Researcher: The target is a bacterial plasmid stabilization protein: MKILFSKKAEKYLASLPPRIALHILDRIQKIPEGDIKPLSGRKGEYRLRMGKYRVLFFIEKEDIYVVKIDTRGDIYKH

The starting binder is an antibody Fv, numbered sequentially along each chain: VH: QVQLKESGPDLVQPSQTLSLTCTVSGFSLTSSFIHWVRQPPGKGLEWVGTLFSETLIYYNSALKSRLSISRDTSKNQVFLKLSSLETEDTAMYYCTRISYDSDDDSPTYYWGQGTSVTVSS VL: DIQMTQTTSSLSASLGDRVTFSCRASQDDSDWLNWYQQKPDGTVKLLIFYISKLHSGVPSRFSGSGSGTDYSLTIANLEQEDFATYFCQQLQVSQVTFGSGTKLEIK

Predicted complex (target, then binder):
Amino acid sequence: MKILFSKKAEKYLASLPPRIALHILDRIQKIPEGDIKPLSGRKGEYRLRMGKYRVLFFIEKEDIYVVKIDTRGDIYKH
Amino acid sequence: QVQLKESGPDLVQPSQTLSLTCTVSGFSLTSSFIHWVRQPPGKGLEWVGTLFSETLIYYNSALKSRLSISRDTSKNQVFLKLSSLETEDTAMYYCTRISYDSDDDSPTYYWGQGTSVTVSS
Amino acid sequence: DIQMTQTTSSLSASLGDRVTFSCRASQDDSDWLNWYQQKPDGTVKLLIFYISKLHSGVPSRFSGSGSGTDYSLTIANLEQEDFATYFCQQLQVSQVTFGSGTKLEIK
Repeated sequence: MKILFSKKAEKYLASLPPRIALHILDRIQKIPEGDIKPLSGRKGEYRLRMGKYRVLFFIEKEDIYVVKIDTRGDIYKH
Repeated sequence: QVQLKESGPDLVQPSQTLSLTCTVSGFSLTSSFIHWVRQPPGKGLEWVGTLFSETLIYYNSALKSRLSISRDTSKNQVFLKLSSLETEDTAMYYCTRISYDSDDDSPTYYWGQGTSVTVSS
Repeated sequence: DIQMTQTTSSLSASLGDRVTFSCRASQDDSDWLNWYQQKPDGTVKLLIFYISKLHSGVPSRFSGSGSGTDYSLTIANLEQEDFATYFCQQLQVSQVTFGSGTKLEIK
């Protein structure tokens, strides 16, 4: 099983405080553990939630492809 | 029991490529971060690079142009390759494991015994 | 890149003394600062993580403190096993930086 990161996901991780970024990375490595839900639409697309952070990924041939990482929009509405 | 064991040649010549292997047991590579760290004789510790995944790898900027780190999870091995060797690359080389232990946000650290590499003509 | 500075290369102390090691970061951008002990045989052991948290199995005579760019490790009531070299380390996603170390020698 491989875990592959998009450039967008890498850039976002580099913008975070290191303690938070490393915690997110640890949770990604433990997929399928955690708060994971499938996304409607495309098959094999999922969302991992960790506090205010959301990790979008898909699974192909048992490999995990991290597409992006962001914060939930409701945090920025205030 | 968690173990990390470094292996490779103990004597290499300048301009050659160093190839080191870290063989792990007692944990999963897919759930761990692996650092390579070196220590030149009589000097301090120097970070070489960190492997997070197959595509998320960071290198010491001073070494980056000569450095490659990879893993084979089916063999429980992490690899370090350092090309265009110089005598200043003489050091003890360590692999280390960092993993988070669940809910208390407490990291777990393990160090290998190290392997000695001498770069000399 | 971040630099970690340990200006003092060695300290001398006696059993039972209290000693403090200093470490300075070139930038204030991480609270993940660790302290390590390296014995003369090369064995490296984590003592403190996240500036002040004791790693499992580390005696309570060890403590860490600091904020911003200035960090300290303190050993109270020195014991014979404590004569070793002490390194600080700042951990980032894209880089890891060690200080040059401070050797603690018996007086």

Where does it sit?

Modeller: Heavy-chain CDR-H2 lies along the target's N-terminal strand, hydrogen bonding to the backbone of Ile3 and Phe5. Loops from both chains cover the target's mostly helical stretch from Pro18 to Lys30, including hydrophobic Leu22 and Leu25. All structures and binding effects here are computed, not measured.

Researcher: Light-chain Ser94, in CDR-L3, has no steady target contact. Would ordering S94N give me a better binder?

Modeller: Yes, a better binder is predicted, and this becomes the working design. Asn94 only grazes target Ala14. Light-chain Trp32 gains contact with target Pro18, while heavy-chain hydrogen bonds to target His23 and Lys30 disappear, so the contacts do not clearly explain the gain.

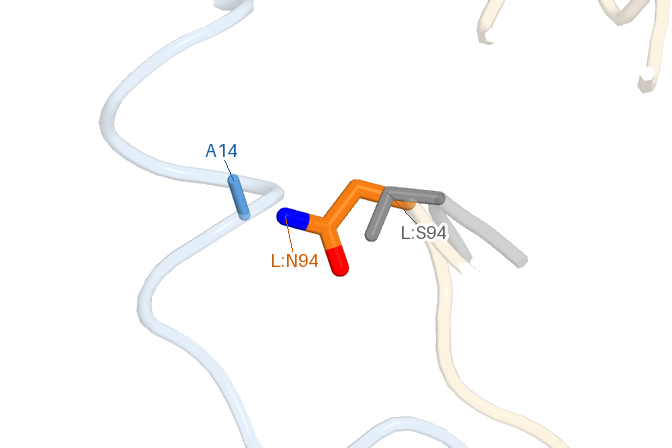
Light-chain S94N beside target Ala14, with the old side chain gray, the new one orange and target residues blue. Dashes in these pictures mark polar contacts in a single prediction; only those that persist from model to model count as bonds in the text.

Researcher: Heavy-chain Leu56, in CDR-H2, rests against target Phe5, Glu10 and Leu25. What does L56F do to complex formation?

Modeller: Complex formation is predicted to be disfavoured, so leucine stays. The ring keeps target Phe5 and Leu25 but loses Glu10, and heavy-chain Thr55 loses its hydrogen bond to the strand. The extra bulk probably nudges the loop out of position.

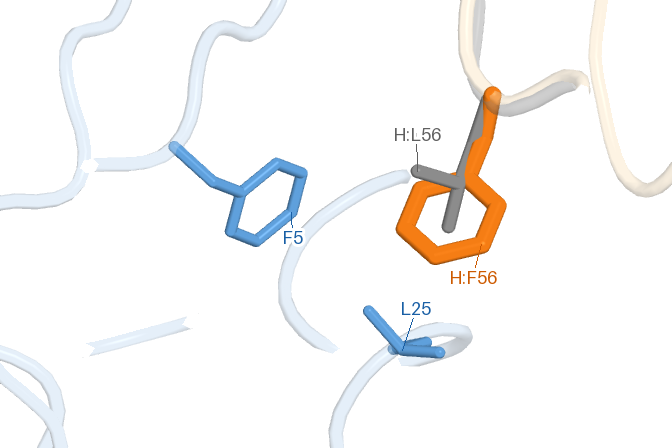
Heavy-chain L56F with target Phe5 and Leu25, the old binder laid onto the new pose.

Researcher: Heavy-chain Phe33, in CDR-H1, touches target Leu22, Leu25 and Gln29. Does binding rise after F33L?

Modeller: No, predicted binding falls sharply, and the mutation is dropped. No reliable pose emerges, so contacts cannot explain it. Leucine's particular shape may fit poorly against this part of the helix.

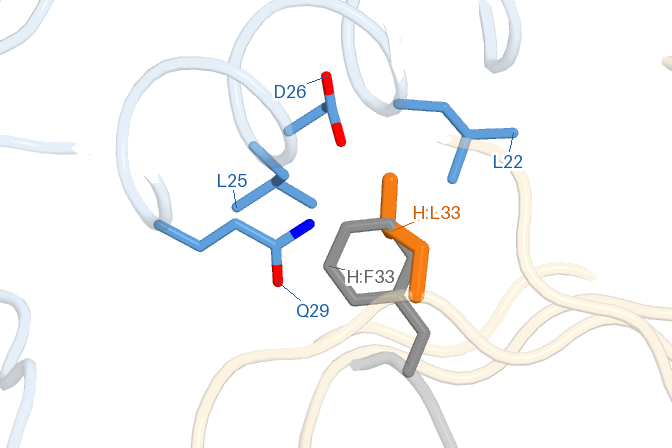
Heavy-chain F33L with target Leu22, Leu25, Asp26 and Gln29.

Researcher: Heavy-chain Tyr58, in CDR-H2, lies against target Glu10. Is Y58W an upgrade?

Modeller: No, a predicted downgrade, so tyrosine stays. Tryptophan finds no lasting contact, and heavy-chain Ser53 and Glu54 lose some packing on the strand. The larger ring probably cannot settle beside the glutamate, and it lacks tyrosine's hydroxyl, a good partner for a carboxylate.

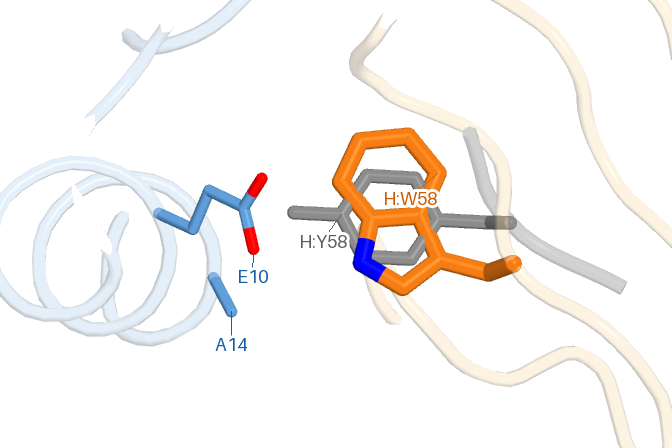
Heavy-chain Y58W with target Glu10 and Ala14.

Researcher: Heavy-chain Ser31, in CDR-H1, just brushes target Gln29. Does S31F make the antibody bind better?

Modeller: No, it is predicted to bind worse, and serine stays. Phenylalanine packs against target Met1 and Gln29, so added contact alone is no guide. A large nonpolar ring may be awkward beside the polar glutamine.

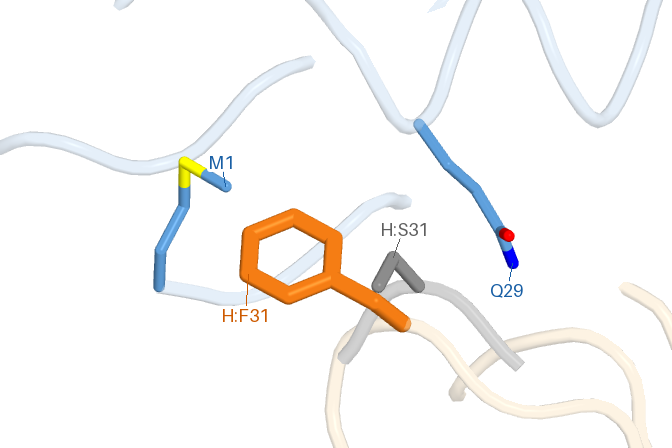
Heavy-chain S31F with target Met1 and Gln29.

Researcher: Take heavy-chain S32A, S53G and Y100V with light-chain L91E. Ser32 makes a backbone hydrogen bond to target Gln29, and Ser53 holds target Ile3 and Phe5. Tyr100 covers target Leu22, His23 and Asp26, while Leu91 grazes target Pro18 and Leu22. Would ordering this give me a better binder?

Modeller: No, a far worse binder is predicted, and the working design stands. The pose shifts: Ala32 loses contact, Gly53 leaves the strand and skims target Leu25, Val100 moves to target Arg19, and Glu91 meets target Pro18. Losing the serine's hydrogen bond to the strand may matter, but the four effects cannot be separated.

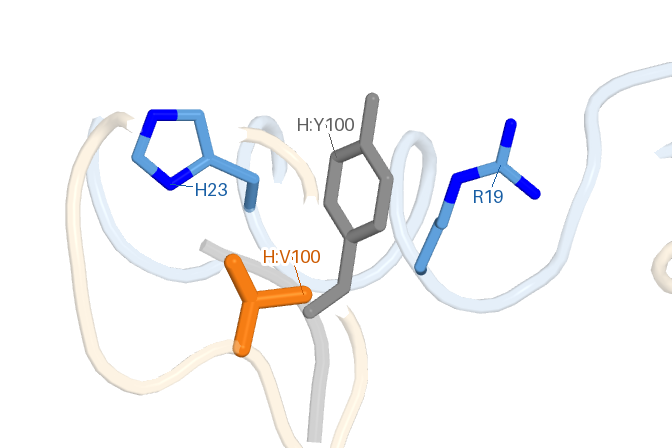
Heavy-chain Y100V with target Arg19 and His23, the old binder laid onto the new pose.

Researcher: Back at heavy-chain Ser31, with its faint touch on target Gln29, how does S31Y affect complex formation?

Modeller: It is predicted to be disfavoured, so serine stays again. Tyrosine reaches target Gln29 and Lys30, but light-chain Asp31 loses its salt bridge to target Arg19. Both aromatic replacements fare worse, suggesting that bulk here disturbs the wider fit.

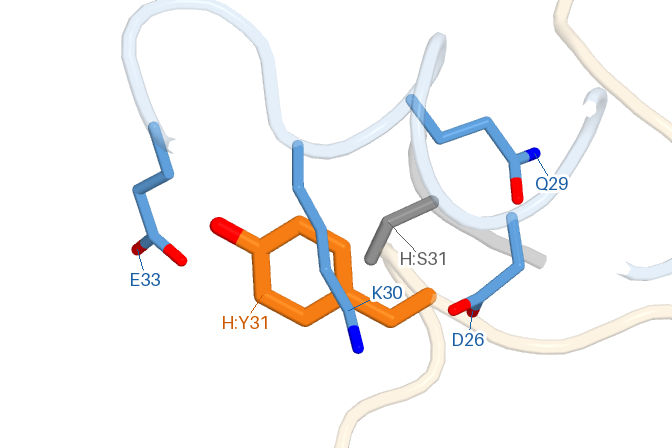
Heavy-chain S31Y with target Asp26, Gln29, Lys30 and Glu33.

Researcher: Consider heavy-chain F52Y, I98L and Y100I with light-chain Q92Y. Phe52 covers target Leu22 and Leu25 and bonds through its backbone to Gln29. Ile98 has no steady contact, Tyr100 meets target Leu22, His23 and Asp26, and Gln92 skims target Pro18. Does binding rise?

Modeller: Yes, predicted binding rises, making this the working design. Tyr52 keeps the same contacts and Leu98 still makes none. Ile100 retains target Leu22 and Asp26 and adds a backbone hydrogen bond to Lys30, while Tyr92 settles on target Pro18. Heavy-chain Asp105 regains its bond to target His23, though the salt bridge to Arg19 goes. Aromatic rings pack well on proline, which may help, but no single mutation can take the credit.

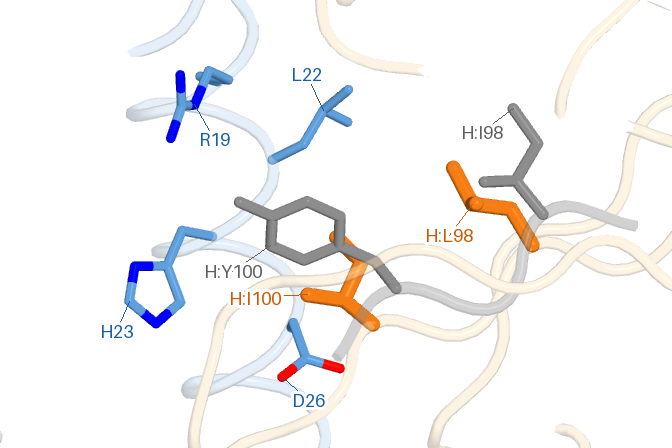
Heavy-chain Y100I and I98L with target Arg19, Leu22, His23 and Asp26.

Researcher: Light-chain Trp32, in CDR-L1, spans target Pro18, Arg19 and Leu22. Is W32S an upgrade?

Modeller: No, a downgrade is predicted, so tryptophan stays. Serine scarcely reaches target Pro18 and Arg19 and misses Leu22, and light-chain Asp31 also lets go of target Arg19. The broad ring probably covers this patch while supporting its neighbour.

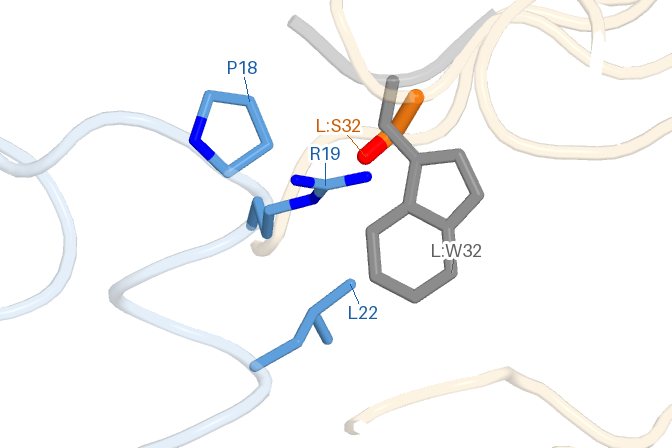
Light-chain W32S with target Pro18, Arg19 and Leu22.

Researcher: Now heavy-chain F33W, T55F and D105Y with light-chain W32Y. Phe33 touches target Leu22, Leu25, Asp26 and Gln29, and Thr55 meets target Leu4 and the Phe5 backbone. Asp105 bonds to target His23, and Trp32 covers target Pro18, Arg19 and Leu22. Does this design bind better?

Modeller: No, it is predicted to bind far worse and is set aside. There is no trustworthy pose to read contacts from. Enlarging three interface residues could cause crowding, but no one mutation can be blamed.

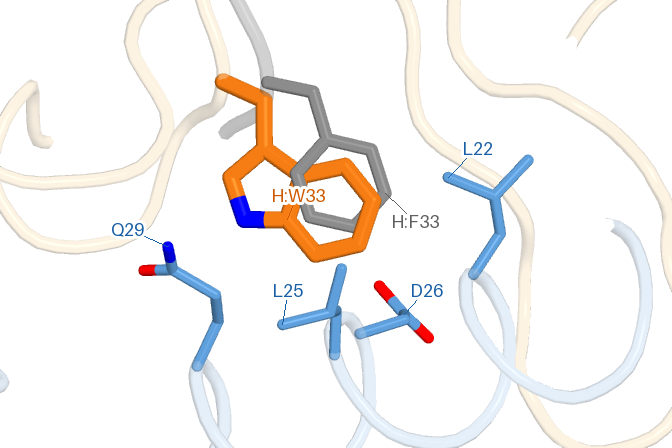
Heavy-chain F33W with target Leu22, Leu25, Asp26 and Gln29.

Researcher: Another design has heavy-chain I100R and D105M with light-chain L91P and Y92R. Ile100 contacts target Leu22, Asp26 and Lys30, while the other three meet target His23, Leu22 and Pro18, respectively. Would ordering it give me a better binder?

Modeller: No, an equivalent binder is predicted, so the working design stands. In a shifted pose, Arg100 lies along target Arg19 and Leu22 and hydrogen bonds to His23. Met105 meets target Arg19, Pro91 meets target Pro18, and Arg92 bonds to the target backbone at Ala14 and Ser15. These gains seem to offset the contacts given up, including some from CDR-H1.

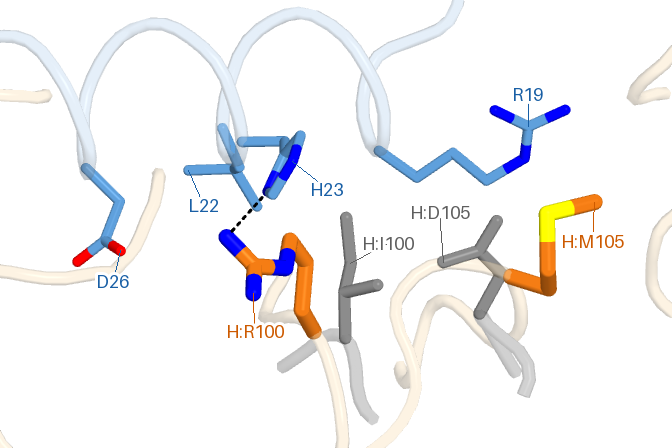
Heavy-chain I100R and D105M with target Arg19, Leu22, His23 and Asp26, the old binder laid onto the new pose.

Researcher: Take heavy-chain T30A, S31T and E54P with light-chain Y92G. Thr30 touches target Met1, Ser31 target Gln29, Glu54 target Lys2 and the Ile3 backbone, and Tyr92 target Pro18. What happens to complex formation?

Modeller: It is predicted to be strongly disfavoured, and none is kept. The binder slides, leaving Ala30 and Gly92 with only glancing contacts. Thr31 meets target Ile3, Phe5, Leu25 and Gln29, and Pro54 moves to target Phe5, Glu10 and Leu13. Heavy-chain Asp101 ends up near target Asp26. Repulsion between those acids and the lost strand bond may both contribute.

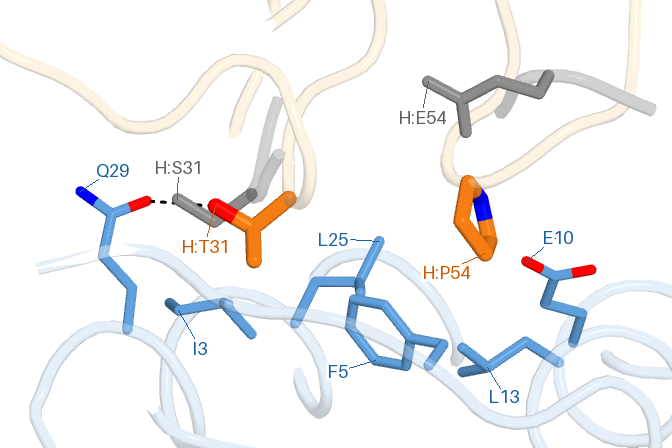
Heavy-chain S31T and E54P with target Ile3, Phe5, Glu10, Leu13, Leu25 and Gln29, the old binder laid onto the new pose.

Researcher: What about heavy-chain S32I, E54Y and T55W with light-chain Y92F? The first three positions hydrogen bond to target Gln29, Ile3 and Phe5, respectively, and Tyr92 rests on target Pro18. Is that an upgrade?

Modeller: No, a large predicted downgrade, so it is dropped. Tyr54 and Trp55 still pack against target Lys2 and Leu4, but all three hydrogen bonds vanish, and Ile32 and Phe92 hardly reach their partners. Taken together, the mutations suggest that bulk cannot replace those bonds.

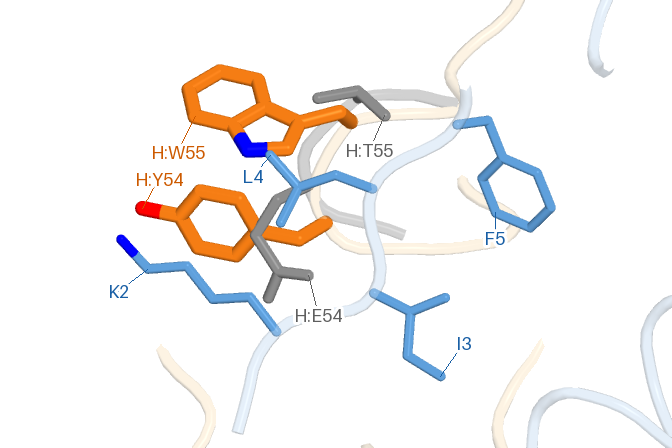
Heavy-chain T55W and E54Y with target Lys2, Ile3, Leu4 and Phe5.

Researcher: Heavy-chain Phe33 sits against target Leu22, Leu25, Asp26 and Gln29. Does F33T make the antibody bind better?

Modeller: Yes, predicted binding goes up, and this becomes the working design. Threonine trades that packing for a hydrogen bond to target Gln29. Heavy-chain Glu54 and Ile100 gain backbone hydrogen bonds to target Ile3 and Asp26, respectively, and light-chain Val93 reaches target Leu25. A small polar residue may let the surrounding loops seat more closely. Leucine, tried in an earlier background, offers no side-chain hydrogen bond.

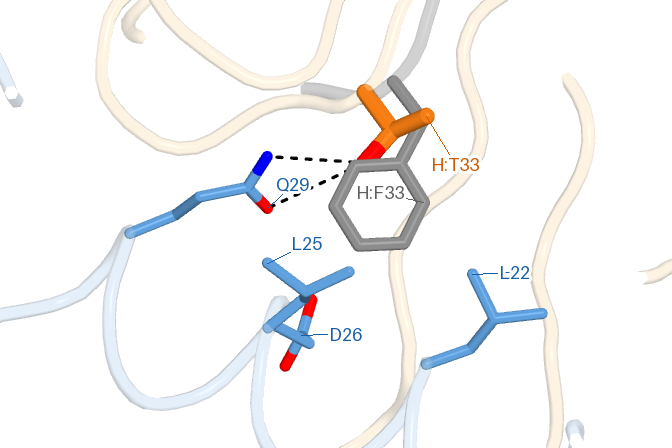
Heavy-chain F33T with target Leu22, Leu25, Asp26 and Gln29.

Researcher: Heavy-chain Thr55 leans on target Leu4 and hydrogen bonds to the Phe5 backbone. Would ordering T55V give me a better binder?

Modeller: No, a worse binder is expected, so threonine stays. Valine keeps target Leu4 but loses the bond, and heavy-chain Glu54 loses its backbone pairing with target Ile3. Valine and threonine have similar shapes, which points to the hydroxyl as the useful part.

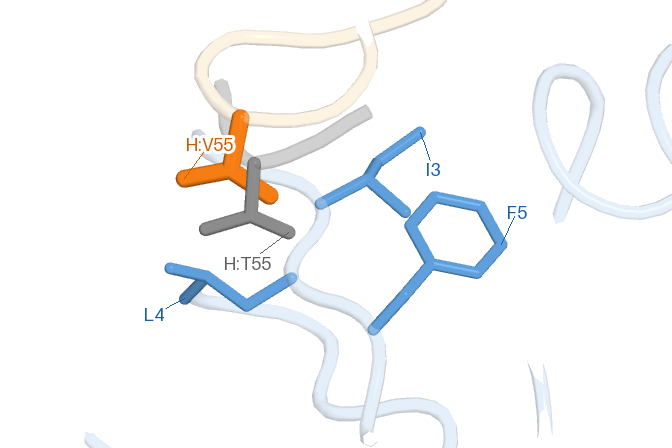
Heavy-chain T55V with target Ile3, Leu4 and Phe5.

Researcher: Heavy-chain Glu54 lies against target Lys2 and pairs backbone to backbone with Ile3. How does E54P alone affect complex formation?

Modeller: It is predicted to be disfavoured, and glutamate stays. Proline still touches target Lys2 but loses the hydrogen bonds to Ile3. Its missing amide hydrogen and rigid ring probably prevent pairing with the strand.

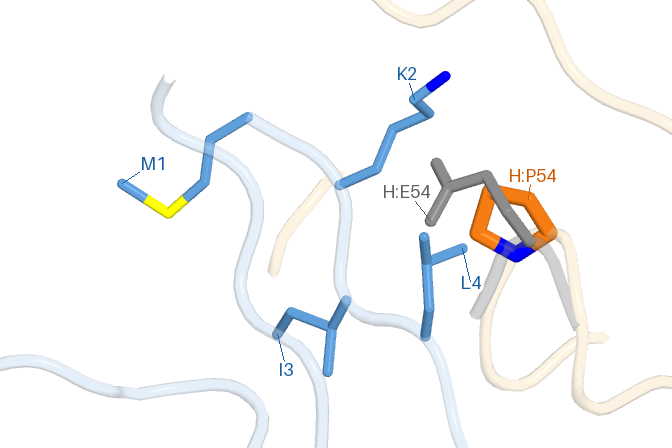
Heavy-chain E54P with target Met1, Lys2, Ile3 and Leu4.

Researcher: Heavy-chain Tyr52 covers target Leu22 and Leu25, with a backbone bond to Gln29. Does binding rise after Y52V?

Modeller: No, predicted binding falls steeply, so tyrosine stays. Valine keeps target Leu25 and Gln29 but loses Leu22. Heavy-chain Glu54 also loses its bonds to target Ile3, and heavy-chain Leu56 leaves target Leu25. The ring likely bridges the two leucines while bracing CDR-H2.

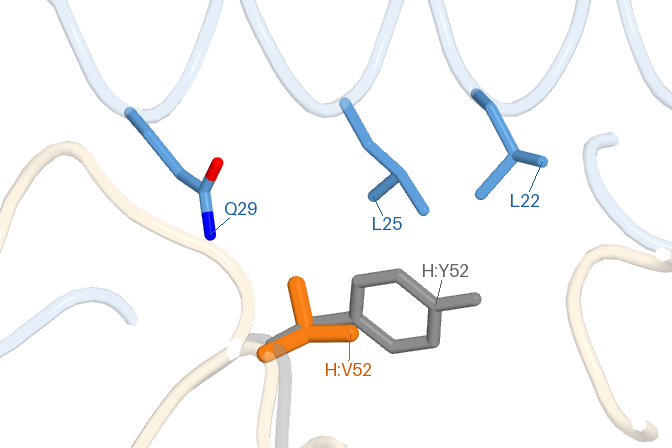
Heavy-chain Y52V with target Leu22, Leu25 and Gln29.

Researcher: Heavy-chain Ser53 nestles against target Ile3 and Phe5 and hydrogen bonds to the Ile3 backbone. Is S53K an upgrade?

Modeller: No, a severe predicted downgrade, and serine stays. The complex has no dependable pose, so the cause is uncertain. A long, charged side chain probably cannot fit beside those hydrophobic residues.

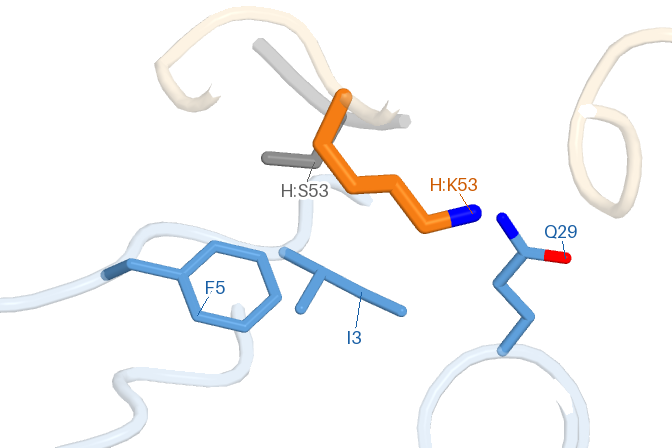
Heavy-chain S53K with target Ile3, Phe5 and Gln29.

Researcher: Which design is best overall?

Modeller: The one carrying heavy-chain F33T, F52Y, I98L and Y100I with light-chain Q92Y and S94N. It is predicted to bind far better than the start, with a confidently modelled interface: VH: QVQLKESGPDLVQPSQTLSLTCTVSGFSLTSSTIHWVRQPPGKGLEWVGTLYSETLIYYNSALKSRLSISRDTSKNQVFLKLSSLETEDTAMYYCTRLSIDSDDDSPTYYWGQGTSVTVSS VL: DIQMTQTTSSLSASLGDRVTFSCRASQDDSDWLNWYQQKPDGTVKLLIFYISKLHSGVPSRFSGSGSGTDYSLTIANLEQEDFATYFCQQLYVNQVTFGSGTKLEIK

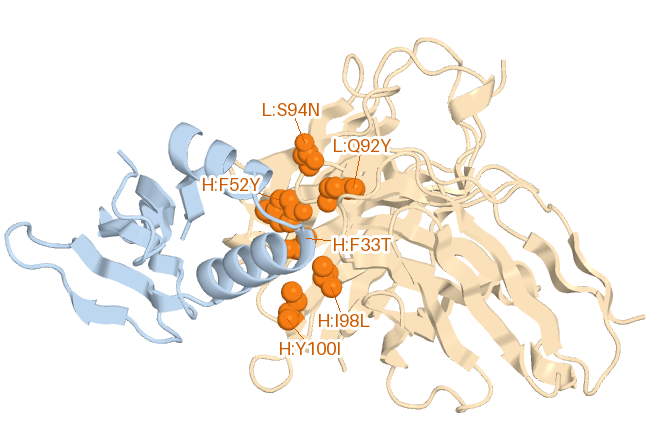
The whole final complex, with the target pale blue, the binder pale orange and side chains that differ from the start as orange spheres.

Researcher: What does this target want from a binder?

Modeller: Along the target's strand, the predictions favour a heavy-chain loop that hydrogen bonds to the backbone: small Ser53, a residue at 54 whose backbone can pair, and the hydroxyl of Thr55, flanked by Leu56 and Tyr58.

On the helix, they favour broad aromatic rings at heavy-chain 52 and light-chain 32 around target Leu22, and small, polar threonine at heavy-chain 33 facing target Gln29. Heavy-chain Ile100 and Asp105 beside target His23, and light-chain Tyr92 on target Pro18, also belong to the best interface, though none is tested alone.

They disfavour aromatic bulk at heavy-chain 31, leucine at 33, larger side chains at 56 and 58, lysine at 53 and proline at 54. Above all, they argue against adding bulk at the cost of the hydrogen bonds to the strand.